# Side-chain swaps in a minibinder against a bacterial pyrophosphokinase

A tryptophan in a loop near the end of the target's chain marks one edge of this site, which spreads across neighboring loops, strands and helices. The target is bacterial 2-amino-4-hydroxy-6-hydroxymethyldihydropteridine pyrophosphokinase, an enzyme of folate synthesis, and a 73-residue minibinder meets it with two helices. Every structure and binding outcome here is a computed prediction, not a measurement.

Target sequence: MMSSKIAISMGGNIGCVEDNFHIAVEALCRAGISMINVSPVFSTAPVDCPPGTPDFHNAALTACCTMAPLELLDLCKQLEYAAGRPECYPRNAPRPLDLDIILYGDLVFEHDRLQIPHPRALERRFVLEPLAAIAPEWIFPTTGLTVKQHFERLSMNR

Starting binder: SEEDFREMIRQNRAGLEEVERKGASAEQYELQLKLIKVELRKAKEEGYDLEDYEEMERIYRRLRELLEEVRRR

A model of the two together, with the target as the first chain:
């Protein structure tokens, strides 16, 4: 009744990215988020980045959540900060962990700190591909189309 | 709820198809096995439908097989 299905995109390109995903998932579980399913990790080469930039790694998770959207956002921000910036990384380096809320049930949410569905999700293969691997039939409420339909449309432009 | 568990089963079947095509690291398999085990324990405690429980167990066993294959390489 008070539980909502959520989708979160996980990303990073610095440090032990898969370990950071594991740590984040365990923390979400301890916070009471349940029915967690994690996609395979997808790796992409950096585009238009300096030589030596590490590959990006992305995964998606789905789960059931009883937190309000802004509470979930606060938890995600806490987990991103806990992953930190390793001392040896250059200035302005990407964070070792990015957590983005993509979907929260069928909610369309507009807030200064948070928009759901995520406003750029439908343009991002690194969001849609992992999510399609585990939740292809989930629907973006703003379009009425499934994750699979959006991924297929985006993939056709390649 | 039982409906949430059934949704998790569908998601895990989709994910299994993907990892069978692309493969996965041992760490990815270990994480998913841990998550499924947590929910299997809850499903048993809550007395969810036996056929659903057995389906999730089949997925669990298949993922374990894949993990063992990766560890042998």
């Amino acid at each position: 009744m008070m539980s909502s299905k959520i989708a979160i995109s996980m990303g990073g390109n610095i440090g032990c990215v898969e370990d950071n995903f594991h740590i984040a998932v365990e923390a979400l579980c301890r916070a009471g988020i349940s029915m967690i399913n994690v996609s395979p990790v997808f790796s992409t080469a950096p585009v238009d980045c300096p030589p030596g930039t590490p590959d990006f790694h992305n995964a998606a998770l789905t789960a059931c959540c009883t937190m309000a959207p802004l509470e979930l956002l606060d938890l995600c921000k806490q987990l991103e900060y806990a992953a930190g910036r390793p001392e040896c990384y250059p200035r302005n380096a990407p964070r070792p962990l990015d957590l983005d809320i993509i979907l929260y049930g069928d909610l369309v949410f507009e807030h200064d700190r948070l928009q759901i569905p995520h406003p750029r999700a439908l343009e991002r293969r690194f969001v849609l591909e992992p999510l399609a691997a585990i939740a292809p039939e989930w629907i973006f409420p703003t379009t009425g189309l499934t994750v699979k339909q959006h991924f297929e449309r985006l993939s056709m432009n390649r | 709820s039982e409906e949430d568990f059934r949704e998790m089963i569908r998601q895990n079947r989709a994910g299994l198809e993907e990892v069978e095509r692309k493969g996965a690291s041992a760490e990815q398999y270990e994480l998913q096995l841990k998550l499924i085990k947590v929910e299997l324990r809850k499903a048993k405690e809550e007395g969810y439908d036996l056929e659903d429980y057995e389906e999730m167990e089949r997925i669990y066993r298949r993922l374990r097989e894949l993990l063992e294959e990766v560890r042998r390489r």

Each mutant is built from, and compared with, the parent, meaning the best design so far. Swaps are always in the binder.

## Gln28→His

Q: If you try Gln28→His, what outcome for binding do you anticipate?

A: A large predicted improvement, and this mutant becomes the parent. In the binder's second helix, Gln28 rests against target Val41. His28 instead lies against target Ser39 and Pro40 and hydrogen-bonds to the Ser39 backbone. A flat ring with polar nitrogens probably suits this loop by offering both a contact surface and a hydrogen bond.

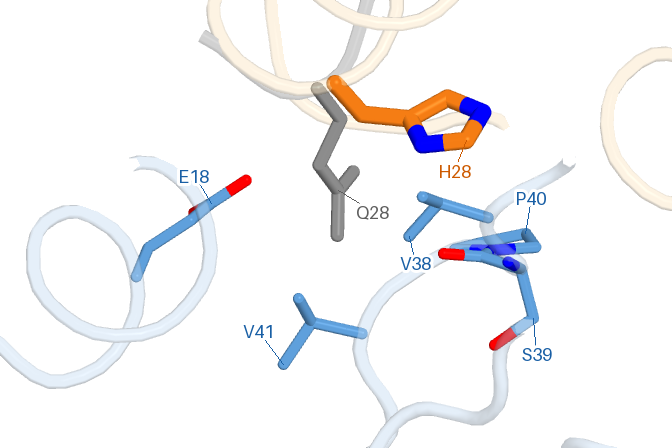
Gln28→His near target Ser39, Pro40 and Val41, with the old side chain gray, the new one orange and target residues blue. Only one of the repeated predictions is pictured each time, with dashes for its possible hydrogen bonds; the discussion ignores those that don't recur across predictions.

## Ser25→Arg and Glu39→Ile

Q: Is Ser25→Arg with Glu39→Ile positive, negative or null for affinity?

A: Strongly negative, the model suggests, and it finds no reliable placement for the binder. Ser25, in the loop between the binder's helices, hydrogen-bonds to target Glu18. Glu39, in the second helix, touches target Met35 and hydrogen-bonds to its backbone. Isoleucine's side chain cannot make that bond, and arginine may crowd the loop; either could be responsible.

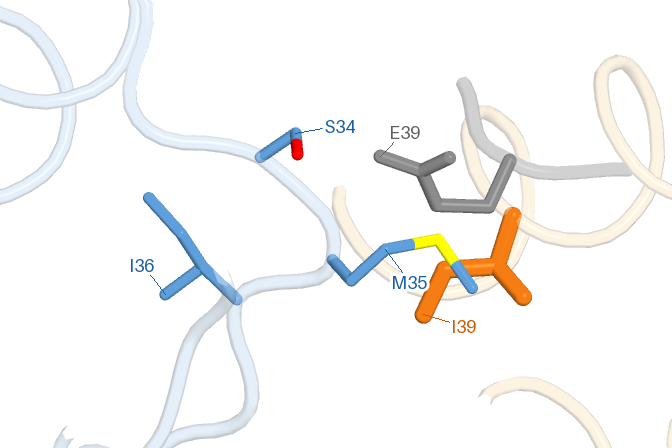
Glu39→Ile beside target Ser34, Met35 and Ile36.

## Lys34→Tyr and Glu39→Asp

Q: Gain, loss or no change from Lys34→Tyr with Glu39→Asp?

A: A large predicted loss, with no dependable model of the complex. Tyrosine lacks the charge for the salt bridge that Lys34, in the second helix, makes with target Glu26. Aspartate keeps Glu39's charge but may be too short to reach the target's Met35 backbone.

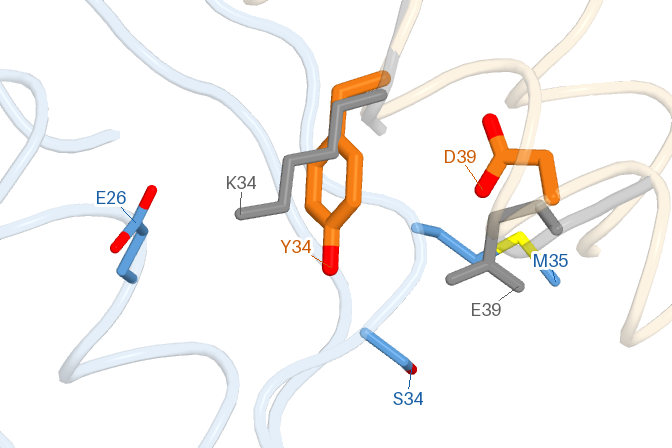
Lys34→Tyr and Glu39→Asp laid onto the parent's pose, with target Glu26, Ser34 and Met35.

## Glu7→Ala and Ala24→Leu

Q: Do Glu7→Ala and Ala24→Leu improve recognition of the target?

A: No, predicted recognition worsens. Glu7, in the first helix, touches target Lys5 and Trp138 and hydrogen-bonds to the tryptophan, whereas Ala7 only grazes Lys5. Nearby, binder Gln11 loses side-chain contact with target Ile134 and Trp138, though it gains a bond to the Ile134 backbone. Loop position 24 just brushes target Pro40 either way, so Glu7 seems the likelier loss.

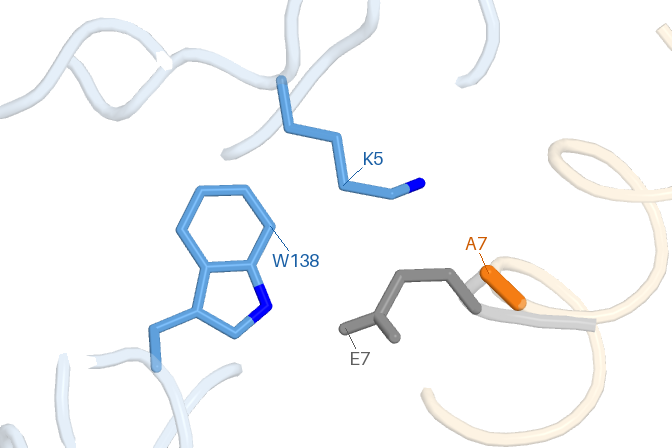
Glu7→Ala beside target Lys5 and Trp138.

## Lys22→Glu and Glu27→Ala

Q: What would you expect for binding from Lys22→Glu with Glu27→Ala?

A: Essentially no predicted change, so the parent stays. Lys22, in the first helix, forms a salt bridge with target Glu129, while Glu22 has no lasting partner. In the second helix, Ala27 touches target Glu18 without the like-charge repulsion of Glu27. A loss and a gain may cancel, or both may be small.

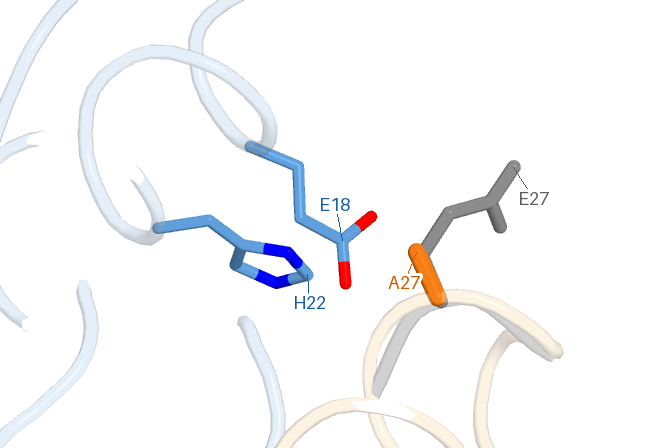
Glu27→Ala near target Glu18 and His22.

## Gln32→Tyr and Glu39→Tyr

Q: How would you rate Gln32→Tyr with Glu39→Tyr for affinity?

A: Strongly negative in the prediction, which leaves the binder's position uncertain. From the second helix, Gln32 hydrogen-bonds to target Asn37 and the Val38 backbone, and Glu39 to the Met35 backbone. Bulky rings probably cannot reproduce these bonds, though their separate effects are unknown.

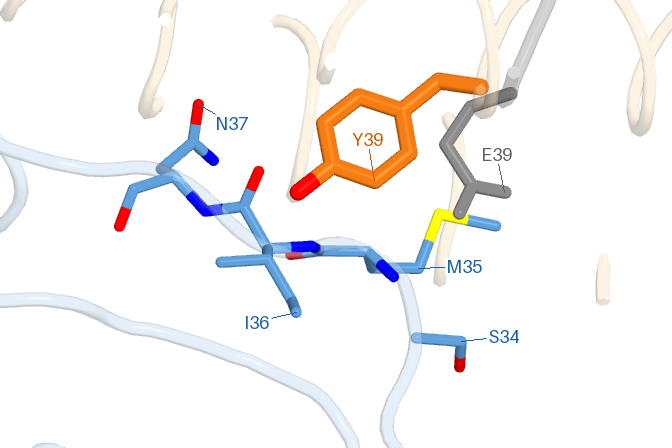
Glu39→Tyr laid onto the parent's pose, with target Ser34, Met35, Ile36 and Asn37.

## Lys42→Met

Q: Does Lys42→Met bring a gain, a loss or no change?

A: A large computed loss, with no trustworthy docking. Lys42, in the second helix, only skims target Ser34, so its contacts do not explain the result. Its charge might matter within the binder, perhaps to nearby Glu39.

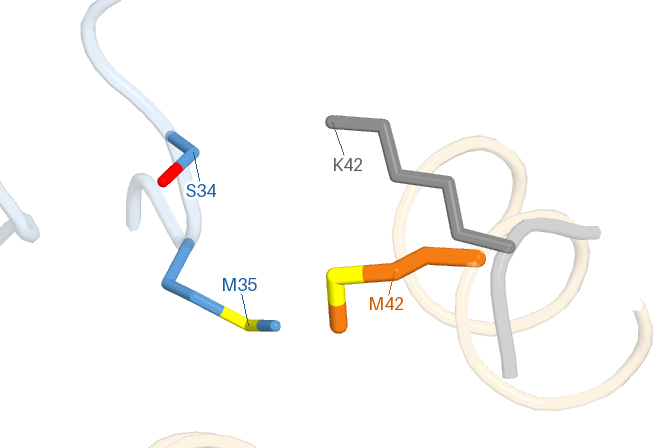
Lys42→Met laid onto the parent's pose, with target Ser34 and Met35.

## Glu7→Asn and Glu39→Asp

Q: Is the target better recognized with Glu7→Asn and Glu39→Asp?

A: No, modelled recognition is much worse. Asn7 loses Glu7's contact and hydrogen bond with target Trp138. Asp39 still touches target Met35 but no longer bonds to its backbone, and binder Asp4 loses contact with that methionine. Both new side chains are a carbon shorter, which suggests that reach matters at one or both positions.

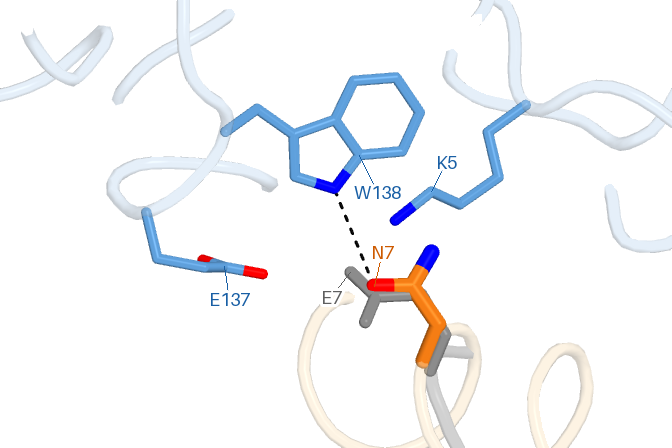
Glu7→Asn near target Lys5, Glu137 and Trp138.

## Val19→Met

Q: What do you anticipate for binding after Val19→Met?

A: A steep predicted decline. Both side chains meet target Pro40 from the first helix, but contacts shift elsewhere. Some appear, while binder His28 loses its close fit to target Ser39, Glu7 to target Trp138, and Ala14 to target Pro136. The longer methionine may nudge the binder out of its seat.

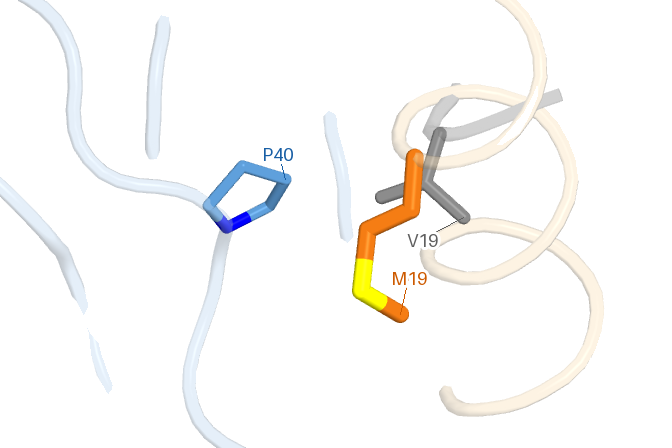
Val19→Met against target Pro40.

## Leu35→Gly

Q: Positive, negative or null for affinity: Leu35→Gly?

A: Strongly negative by computation, and no convincing complex emerges. Leu35, in the second helix, covers target Val25 and Ile36. Glycine has no side chain to fill this hydrophobic patch and tends to loosen helices, and both effects plausibly contribute.

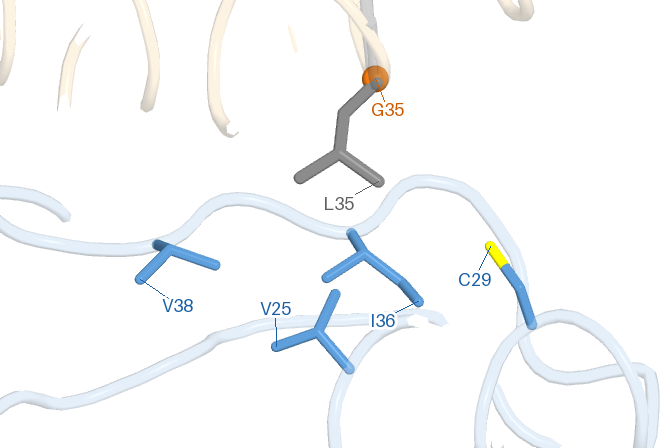
Leu35→Gly laid onto the parent's pose, with target Val25, Cys29, Ile36 and Val38.

## Gln11→Leu and Lys22→Arg

Q: Gain, loss or no change from Gln11→Leu with Lys22→Arg?

A: A predicted gain, and both swaps pass into the new parent. Leu11 gives up glutamine's hydrogen bond to target Thr62, but nestles against target Ala135 and Trp138 and makes a backbone hydrogen bond to Asn37. Arg22 trades the salt bridge with target Glu129 for contact with Phe42. Leucine suits nonpolar neighbors and arginine can lie along an aromatic ring, so either may help.

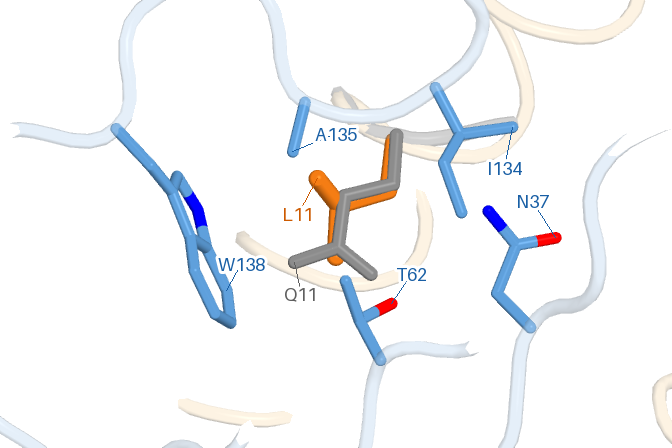
Gln11→Leu among target Asn37, Thr62, Ile134, Ala135 and Trp138.

## Leu11→Tyr and Glu18→Arg

Q: Do Leu11→Tyr and Glu18→Arg confer improved recognition?

A: No, predicted recognition falls sharply, and the binder cannot be placed with confidence. Tyrosine may be too large for Leu11's space beside target Ala135 and Trp138. Binder Glu18 touches target Ala133 from the first helix, and arginine's added length and reversed charge could also be at fault.

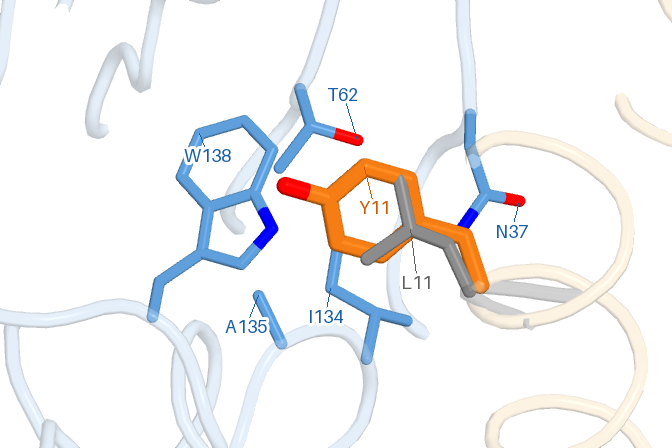
Leu11→Tyr laid onto the parent's pose, with target Asn37, Thr62, Ile134, Ala135 and Trp138.

## Asn12→Ser and Glu27→Lys

Q: If you try Asn12→Ser with Glu27→Lys, what happens to binding?

A: A predicted improvement, and both swaps are carried forward. In the first helix, Asn12 hardly meets target Asn37, whereas Ser12 hydrogen-bonds to it. Lys27 replaces a like charge near target Glu18 with an opposite one, touching that residue and forming a salt bridge with target Asp19. Binder His28 also gains a backbone hydrogen bond to target Glu18. Both swaps look helpful, but neither is tested alone.

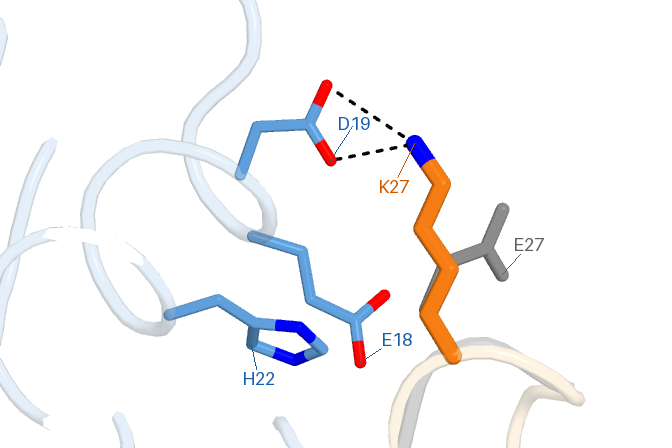
Glu27→Lys near target Glu18, Asp19 and His22.

## Leu11→Met and Leu31→Gln

Q: Would you rate Leu11→Met with Leu31→Gln positive, negative or null for affinity?

A: Negative, as modelled. Met11 still touches target Ala135 and Trp138 but loses Thr62 and the backbone bond to Asn37. Leu31, in the second helix, lies against target His22, Val25 and Val38; Gln31 loses Val38 and bonds to the His22 backbone. A polar amide beside valine may be costly, though the methionine could matter too.

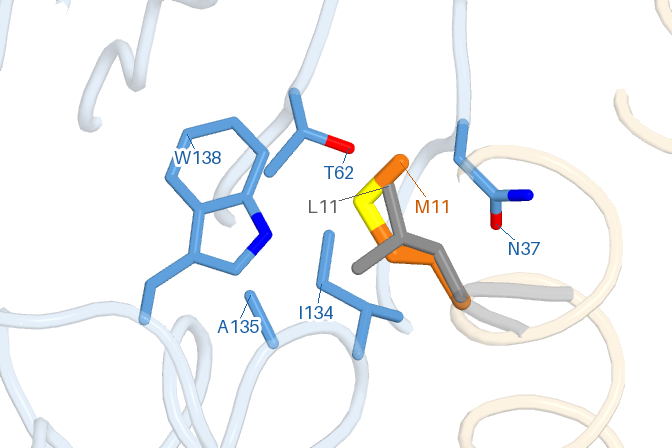
Leu11→Met among target Asn37, Thr62, Ile134, Ala135 and Trp138.

## Leu31→Ile

Q: Is Leu31→Ile a gain, a loss or no change?

A: No real change is predicted, and the parent keeps leucine. Ile31 holds target His22 and Val25 but, like glutamine, loses Val38. That contact therefore seems dispensable, at least while the side chain stays hydrophobic.

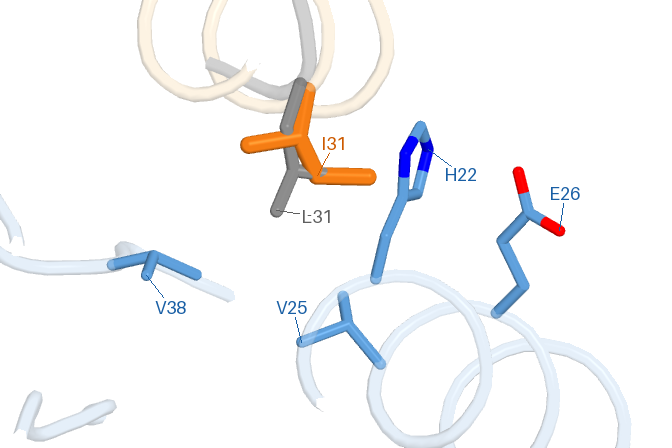
Leu31→Ile near target His22, Val25, Glu26 and Val38.

## Leu11→Val and Glu18→Ile

Q: Does recognition improve with Leu11→Val and Glu18→Ile?

A: No; predicted recognition is about the same, and neither swap is kept. Val11 retains target Thr62 and Trp138 and trades Ala135 for Ile134, while the backbone bond to target Asn37 shifts to binder Met8. Ile18 touches target Ala133 as the glutamate does. Both positions appear to accept a branched hydrophobic side chain.

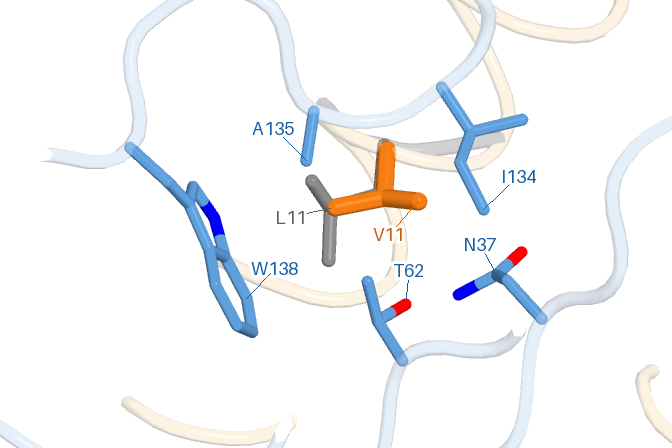
Leu11→Val among target Asn37, Thr62, Ile134, Ala135 and Trp138.

## Glu7→Arg and Ser12→Tyr

Q: What outcome for binding do you expect from Glu7→Arg with Ser12→Tyr?

A: A large predicted decline, with no settled arrangement of the two proteins. Arginine puts a positive charge near target Lys5, where Glu7 sits and bonds to Trp138. Tyrosine brings a large ring where small Ser12 bonds to target Asn37. Repulsion, crowding or both could explain it.

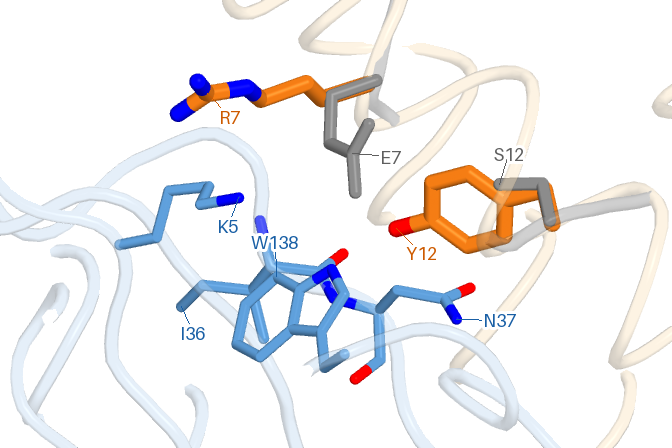
Glu7→Arg and Ser12→Tyr laid onto the parent's pose, with target Lys5, Ile36, Asn37 and Trp138.

## What this target wants

The best design overall carries Gln11→Leu, Asn12→Ser, Lys22→Arg, Glu27→Lys and Gln28→His. It is predicted to bind far better than the starting design, with a confidently modelled interface.

Final binder: SEEDFREMIRLSRAGLEEVERRGASAKHYELQLKLIKVELRKAKEEGYDLEDYEEMERIYRRLRELLEEVRRR

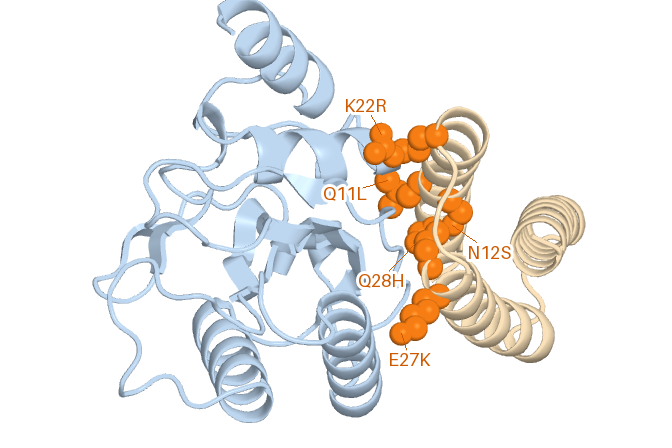
The final complex, with the target pale blue, the binder pale orange and side chains that differ from the start as orange spheres.

Single swaps give the clearest evidence. The predictions favor binder His28 against the target's Ser39 and Pro40, compact Val19 beside that proline, leucine or isoleucine at 31 and Leu35 over the patch around target Val25, and Lys42 for reasons that remain unclear.

From paired swaps, they more tentatively favor leucine or valine at binder position 11 beside target Trp138, small polar Ser12 at target Asn37, Arg22 against target Phe42, and Lys27 facing the target's acidic Glu18 and Asp19. They also favor keeping the binder's polar contacts: Glu7 to target Trp138, Gln32 to Asn37 and Val38, Lys34 to Glu26, and Glu39 to the Met35 backbone.

The predictions argue against methionine at binder positions 19 and 42 and glycine at 35. Every mutant that replaces Glu7 or Glu39, or introduces tyrosine, is also predicted to bind worse, although each carries a second swap.